# A nanobody against the helical face of a glutaredoxin

A tyrosine stands directly after a cysteine-rich motif in this target, a glutaredoxin domain-containing protein from the flowering plant group Pentapetalae. The helix that carries it continues through a lysine and a run of leucines to a glycine, offering a binder a largely nonpolar surface with a few polar groups.

Target sequence: MQTPTPTKVHELVAENTVIVFGQRGCCMCYVMKLLLLGLGVNPAIFGLDDGDVEDVSNELLKISGESSVELPVVFVGGKLFGGLERLMAMHITGELVPILKEAKALWL

Starting nanobody (VHH): QVQLVESGGGLVQAGGSLRLSCAASGFTETPASMRWYRQAPGKEREWVAAINVILGVTYYADSVKGRFTISRDNAKNTVYLQMNSLKPEDTAVYYCNVIAVSPDGDVSQYWGQGTQVTVSA

Folding the sequences together gives this model.
Amino acid sequence: MQTPTPTKVHELVAENTVIVFGQRGCCMCYVMKLLLLGLGVNPAIFGLDDGDVEDVSNELLKISGESSVELPVVFVGGKLFGGLERLMAMHITGELVPILKEAKALWL
Amino acid sequence: QVQLVESGGGLVQAGGSLRLSCAASGFTETPASMRWYRQAPGKEREWVAAINVILGVTYYADSVKGRFTISRDNAKNTVYLQMNSLKPEDTAVYYCNVIAVSPDGDVSQYWGQGTQVTVSA
Repeated sequence: MQTPTPTKVHELVAENTVIVFGQRGCCMCYVMKLLLLGLGVNPAIFGLDDGDVEDVSNELLKISGESSVELPVVFVGGKLFGGLERLMAMHITGELVPILKEAKALWL
Repeated sequence: QVQLVESGGGLVQAGGSLRLSCAASGFTETPASMRWYRQAPGKEREWVAAINVILGVTYYADSVKGRFTISRDNAKNTVYLQMNSLKPEDTAVYYCNVIAVSPDGDVSQYWGQGTQVTVSA
């Protein structure tokens, strides 16, 4: 895939209830997909070539308003949720499932 | 070839218990979710319970919460449904369902053939 435009990245975030951005072939993206599918969420996955990582990460920072982002990350309902560590932490606190339900991402 | 084989169904009186098993074999993909569904005569198939393979989190339909328990044995690649305090309304064919993911990210859904549970008044 060619380097996506800023408009394309914004559209991907806005049009997908749950989307994961990560490097192509990244095992953490695969683990995140497994985790989300196990919760009843079928995420969109957007795999980045190595040359695109910096440019797409910068666009994701603009969209989220955060000071930093490390791939892989998931967006829920158009907002940055976090990476695998954050997903696991929010599960432990019991916050993850309610957030997914509010975004209407669960399809069980 | 992936196979899901349900067992443990049968006839039981109301208030009784049954334990369903689903033996899964032949996977080249990684299971992400293991689930139980049921279908009563003349009704649509409905979800009953699910377990997240990675987190071990379990979910239940409101109609079975507190009575049914889903569990998994990783070593045997088998999922169970413990059904307690059974009611005539639980009468249905119970199906095992697995969502699996390939390393390429492809998602596959697999169904078993079902096992009959009949709860008499």

All structures and binding outcomes here are computed, and none has been measured. Residues are numbered sequentially along each chain, without an antibody numbering scheme. Each round edits the baseline, the best design so far, and is compared with it. The starting nanobody has no reliably modelled position on the target.

## The CDR1 and CDR2 loops

Round 1 makes A32V in the binder's CDR1, and predicted affinity is lower. Valine adds bulk and branching next to the backbone, but neither version docks convincingly, so contacts cannot explain the difference. A32 stays.

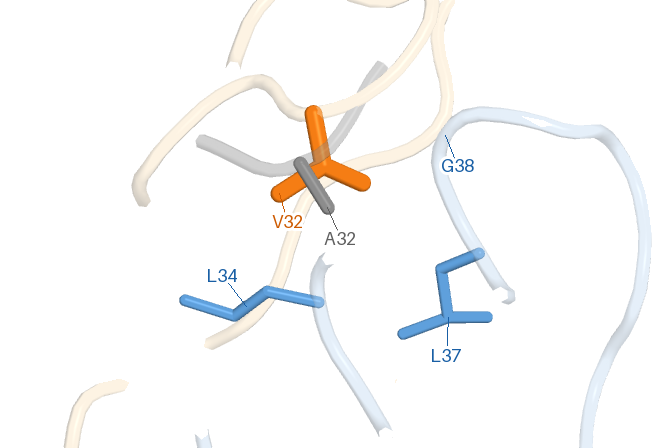
A32V near target L34, L37 and G38, with the old side chain in gray, the new one in orange and target residues in blue. In every panel, a dashed line is a polar contact in that particular model; some don't hold up in repeat predictions, and the text doesn't count them.

Round 2 combines A32V/N52D/L55V/V57L and is expected to give a weaker binder. The CDR2 edits introduce a negative charge, shorten one nonpolar side chain and lengthen another. The placement remains uncertain, no single edit can be blamed, and all are dropped.

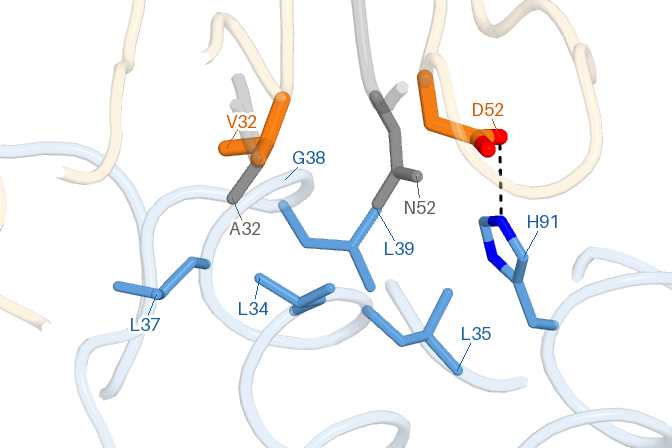
A32V and N52D near target L34, L35, L37, G38, L39 and H91.

In round 3, the CDR1 edit T30S is predicted to destabilize the complex. Serine keeps threonine's hydroxyl and gives up its methyl group. With no dependable model of the interface, the reason stays unknown, and binder T30 is retained.

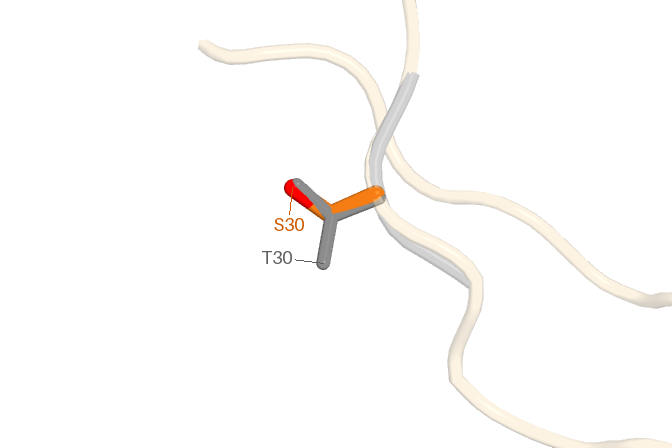
T30S with the old binder laid onto the new pose and no target residue close enough to draw.

Round 4 tests Y59F in CDR2, which lowers predicted affinity. The edit removes only the ring's hydroxyl, but the docking is again too uncertain to show what that group does. The starting sequence remains the baseline.

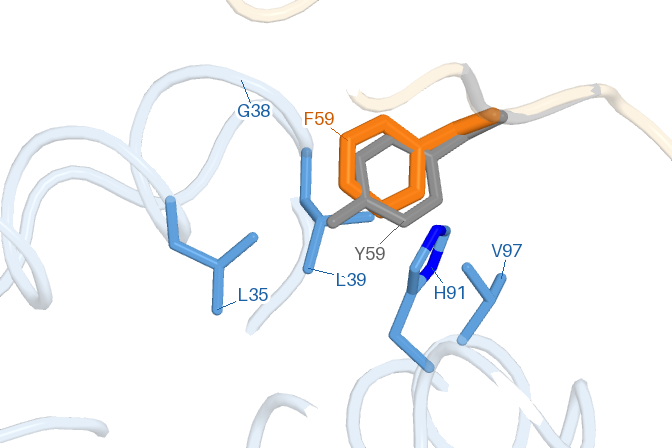
Y59F near target L35, G38, L39, H91 and V97, with the old binder laid onto the new pose.

## Around the target's tyrosine and its helix

Round 5 makes V101A in CDR3 and is predicted to stabilize the complex. The nanobody now takes up a credible position, with the backbone of A101 hydrogen-bonded to target Y30. Since this is a main-chain bond, the smaller side chain probably helps indirectly, by letting the loop approach the helix or adopt a suitable shape. V101A enters the baseline.

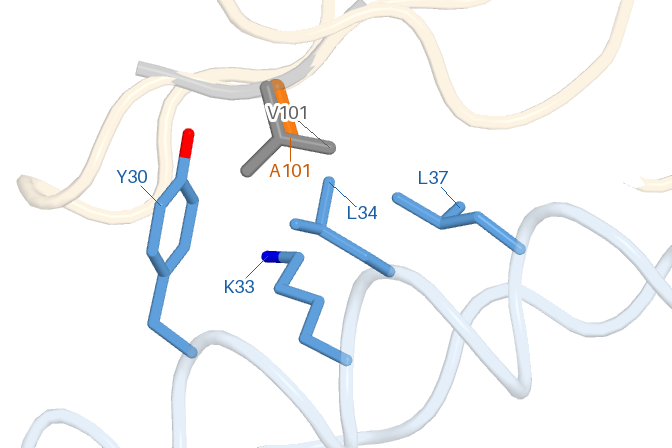
V101A beside target Y30, K33, L34 and L37.

Round 6 applies N52D/I54V/L55S/P103L, and predicted affinity is much lower. In the baseline, binder N52 hydrogen-bonds to the backbone of target L35 and lies against G38. Binder I54 covers target L34 and L35, binder L55 reaches target L35, M88 and H91, and binder P103 rests on target Y30.

The variant has no trustworthy docking at all. Aspartate cannot donate a hydrogen bond as asparagine can, valine and serine offer less nonpolar surface, and losing proline loosens CDR3. Any of these could contribute, and the set is discarded.

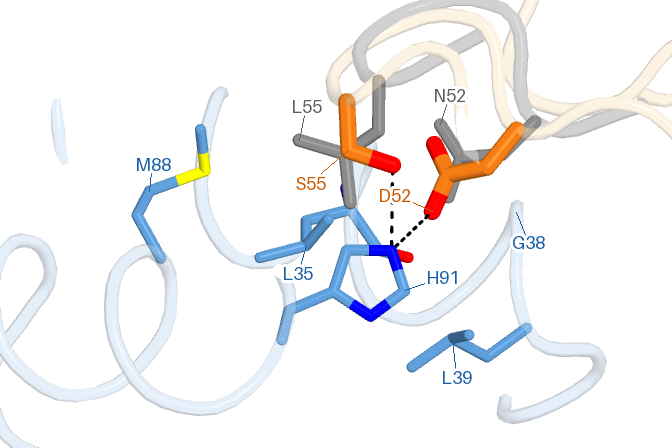
N52D and L55S near target L35, G38, L39, M88 and H91.

With G105L in CDR3, round 7 is expected to yield a stronger binder. The glycine contributes only a backbone hydrogen bond to target K33. Leucine keeps that bond and lays its side chain against target Y30 and I45, while binder I99 gains contact with target L37. The likely benefit is that leucine covers nonpolar surface that glycine leaves open. The edit is carried forward.

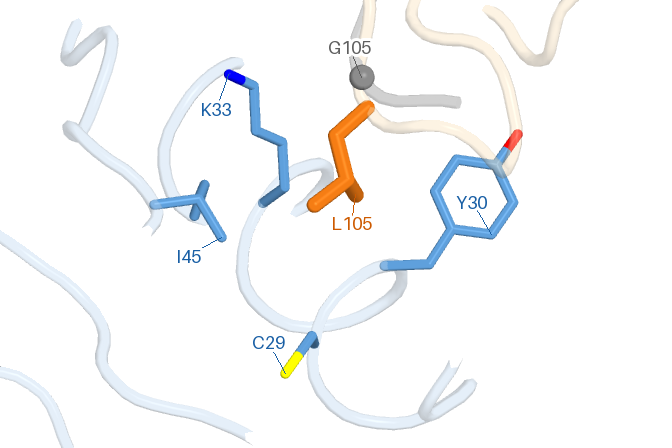
G105L among target C29, Y30, K33 and I45.

## CDR2 and the end of the helix

Round 8 tries L55F, which is predicted to destabilize the complex. Phenylalanine meets the same target residues as leucine, L35, M88 and H91, so the contacts alone do not account for the result. A rigid, flat ring may fit between these helical side chains less comfortably than leucine does. L55 stays.

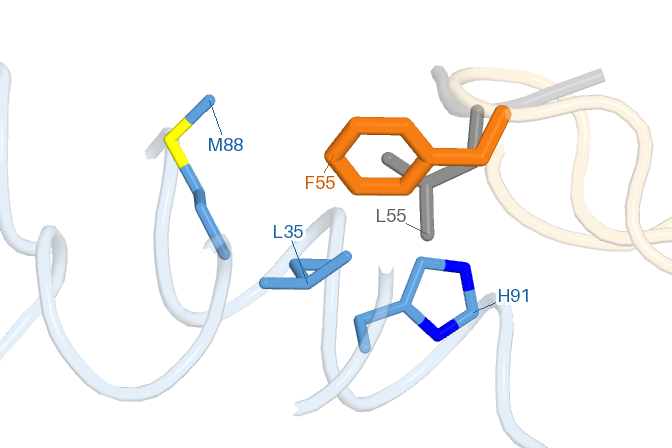
L55F against target L35, M88 and H91.

Round 9 pairs N52H in CDR2 with S108Y in CDR3, and predicted affinity is higher. Binder N52 hydrogen-bonds to the backbone of target L35 and G38 and lies against the glycine. Histidine keeps the bond to L35, gives up the one to G38, and spreads its ring over target L35, G38 and L39.

A flat ring that can donate a hydrogen bond plausibly suits this spot, where glycine leaves the helix backbone accessible. Binder position 108 makes no lasting target contact as serine or tyrosine. The contacts therefore point to H52, although the round does not separate the edits. Both join the baseline.

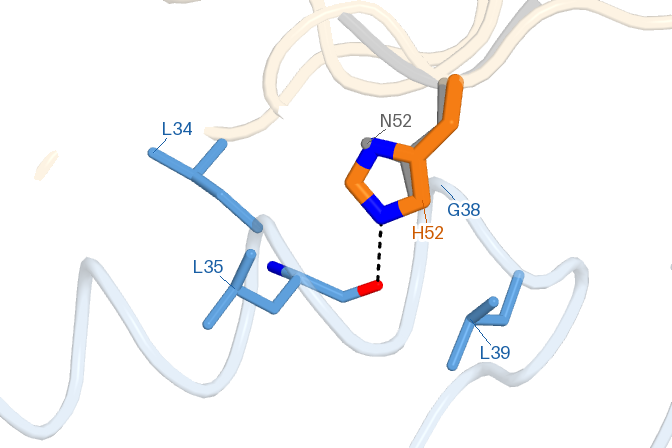
N52H beside target L34, L35, G38 and L39.

Round 10 makes H52F/L55I and is expected to give a far weaker binder. The model no longer places the nanobody with confidence. Phenylalanine keeps a ring at position 52 but cannot hydrogen-bond to the backbone of target L35. Isoleucine moves the branch of L55 nearer the main chain, which could spoil its fit against target L35, M88 and H91. Either or both may be responsible, and neither is kept.

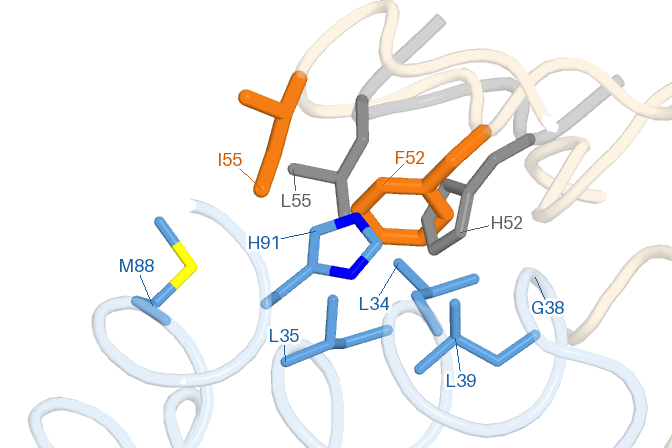
H52F and L55I near target L34, L35, G38, L39, M88 and H91.

## The edges of the interface

Round 11 introduces T30I/V57S/Y59L/V107T, a set predicted to stabilize the complex. In CDR1, binder T30 hydrogen-bonds to target Y30 and touches L34, whereas isoleucine makes nonpolar contact with both. In CDR2, V57 leans on target H91 and serine hydrogen-bonds to it instead. Binder Y59 only grazes target G38, L39 and V97, while leucine settles against V97.

In CDR3, threonine preserves valine's shape and its contact with target L37, and adds hydrogen bonds to target K33 and N42. Elsewhere, binder Y37 gains contact with target L108, binder A101 with target K33, and binder L105 with target C29. The set appears to match hydroxyls to polar partners and hydrocarbon to nonpolar ones, though no edit can be credited alone. All are carried forward.

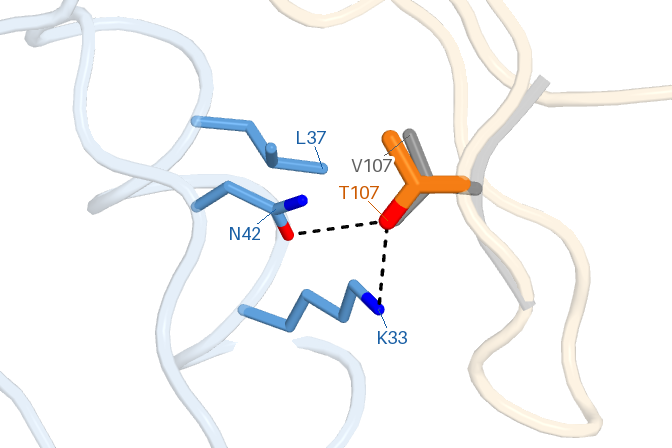
V107T beside target K33, L37 and N42.

Round 12 makes S102D/Q109A in CDR3, and predicted affinity falls sharply. Position 102 just brushes target Y30 before and after, and position 109 has no persistent contact in either form. The losses are elsewhere: binder Y37 leaves target L108, binder I54 leaves target L35, and binder L55 leaves target M88. This suggests a shift of the whole nanobody, which the local contacts do not explain. The baseline is unchanged.

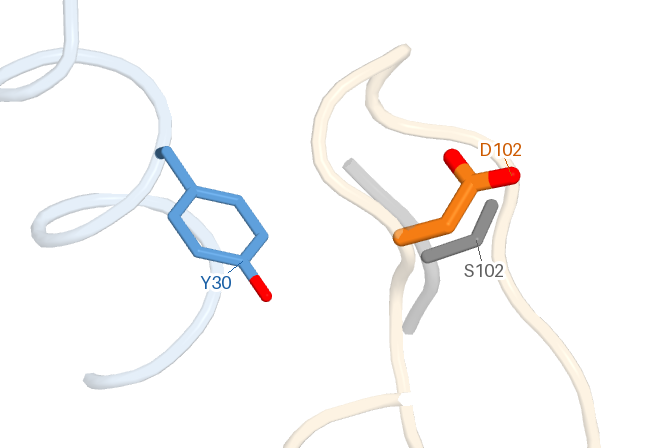
S102D near target Y30.

In round 13, R35T at the end of the binder's CDR1 is expected to weaken binding. The arginine makes only glancing contact with target L37, G40 and W107, and threonine makes no consistent contact. Binder Y37 also loses target L108, and binder L59 loses target V97. The long side chain may help seat its neighbours despite touching little itself, and R35 is retained.

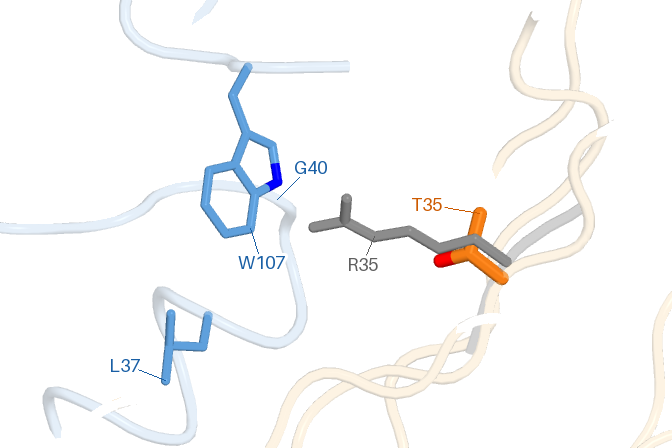
R35T near target L37, G40 and W107.

## Contacts across the binder's loops

Round 14 tests H52N/D104G, which is predicted to destabilize the complex. Asparagine hydrogen-bonds to the backbone of target G38 and touches that residue, but lacks histidine's hold on target L35 and L39. Binder S33 loses target G38, and binder L59 loses target V97. The result agrees with round 9 in favoring histidine. Position 104 has no regular target contact either way, but glycine there could loosen CDR3, so the cause is not isolated. Both edits are dropped.

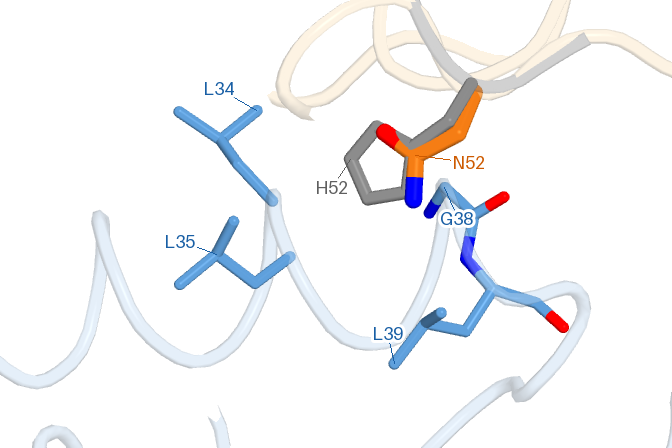
H52N beside target L34, L35, G38 and L39.

Round 15 combines I30V/A32F/R35I/L105M, and the expected result is a much weaker binder. No reliable docking survives. In the baseline, binder A32 sits against target L34 and L37, where a phenyl ring may have no room. The other edits shorten I30 beside target Y30 and L34, remove the arginine tested in round 13, and put a more flexible chain against target C29, Y30, K33 and I45. Their effects cannot be separated, and none is adopted.

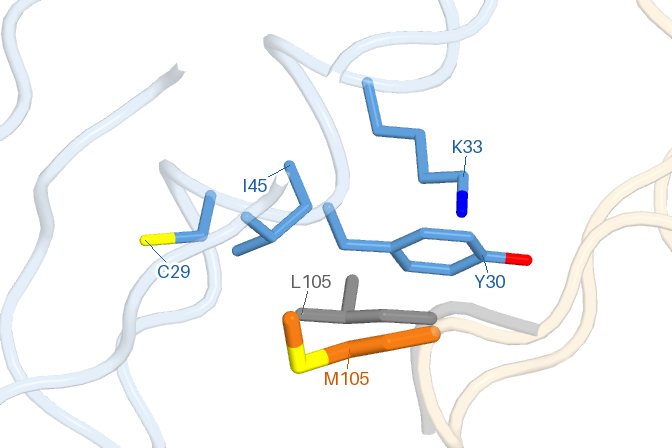
L105M near target C29, Y30, K33 and I45, with the variant laid onto the earlier design's pose.

Round 16 makes Q109A alone and leaves predicted affinity essentially unchanged. Neither side chain holds a contact with the target, and the baseline keeps Q109. By inference, the large loss in round 12 comes from S102D, alone or in combination with Q109A. An added negative charge close to binder D104 and D106 might disturb the loop that meets target Y30.

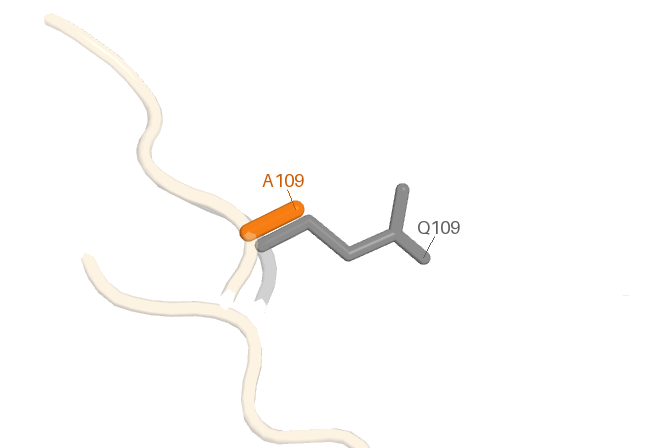
Q109A, with no target residue close enough to draw.

Round 17 applies I30N/H52D/I54T/I99V, and predicted affinity is lower. Binder N30 hydrogen-bonds to target Y30 and still touches L34. Binder D52 keeps only the contact with target G38, T54 loses target L35, and binder S33 loses target G38. In CDR3, V99 retains target L37, and both V99 and Q109 gain contact with target W107. These gains apparently fail to offset the thinner coverage of target L35 and L39, though the edits are not tested separately. The set is dropped.

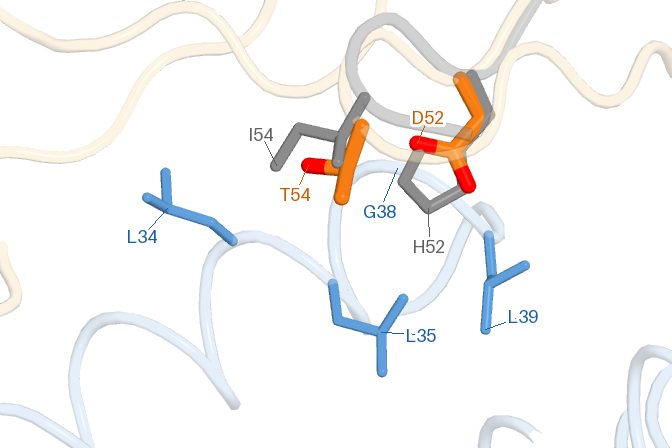
H52D and I54T near target L34, L35, G38 and L39.

## The whole interface

The best design is the baseline from round 11, carrying T30I/N52H/V57S/Y59L/V101A/G105L/V107T/S108Y. It is predicted to bind far more strongly than the starting nanobody, and its modelled interface is moderately confident.

Final sequence: QVQLVESGGGLVQAGGSLRLSCAASGFTEIPASMRWYRQAPGKEREWVAAIHVILGSTLYADSVKGRFTISRDNAKNTVYLQMNSLKPEDTAVYYCNVIAASPDLDTYQYWGQGTQVTVSA

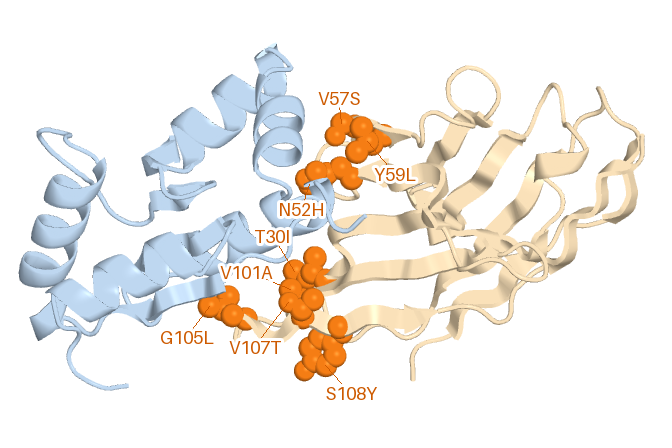
The final complex, with the target in pale blue, the binder in pale orange and side chains that differ from the start as orange spheres.

The predictions favor a binder that covers the target helix from Y30 to L39. At the tyrosine end, they favor a small alanine at binder position 101 and a leucine at 105 that reaches target C29, Y30, K33 and I45. Each is supported by a single-edit comparison, and each also hydrogen-bonds through its backbone. Binder I30, A32, I99 and P103 add nonpolar contact along the helix, while framework Y37 and W47 meet target L108.

At the glycine end, the favored residues are a ring with a hydrogen-bond donor at binder position 52 and aliphatic side chains at 54 and 55, all against target L35. Around the edge, the predictions favor small hydroxyl side chains at binder 57 and 107, facing target H91 and target K33 and N42 respectively, and leucine at binder 59 against target V97. These preferences come from grouped edits and are less certain, except that leucine outperforms phenylalanine at 55 in a direct comparison.

The predictions disfavor extra bulk at binder positions 32 and 101, an aromatic ring at 55, and shortening binder R35 to threonine. With the doubt that attends grouped edits, they also disfavor aspartate at 52 or 102, phenylalanine at 52, and small polar replacements for I54 and L55.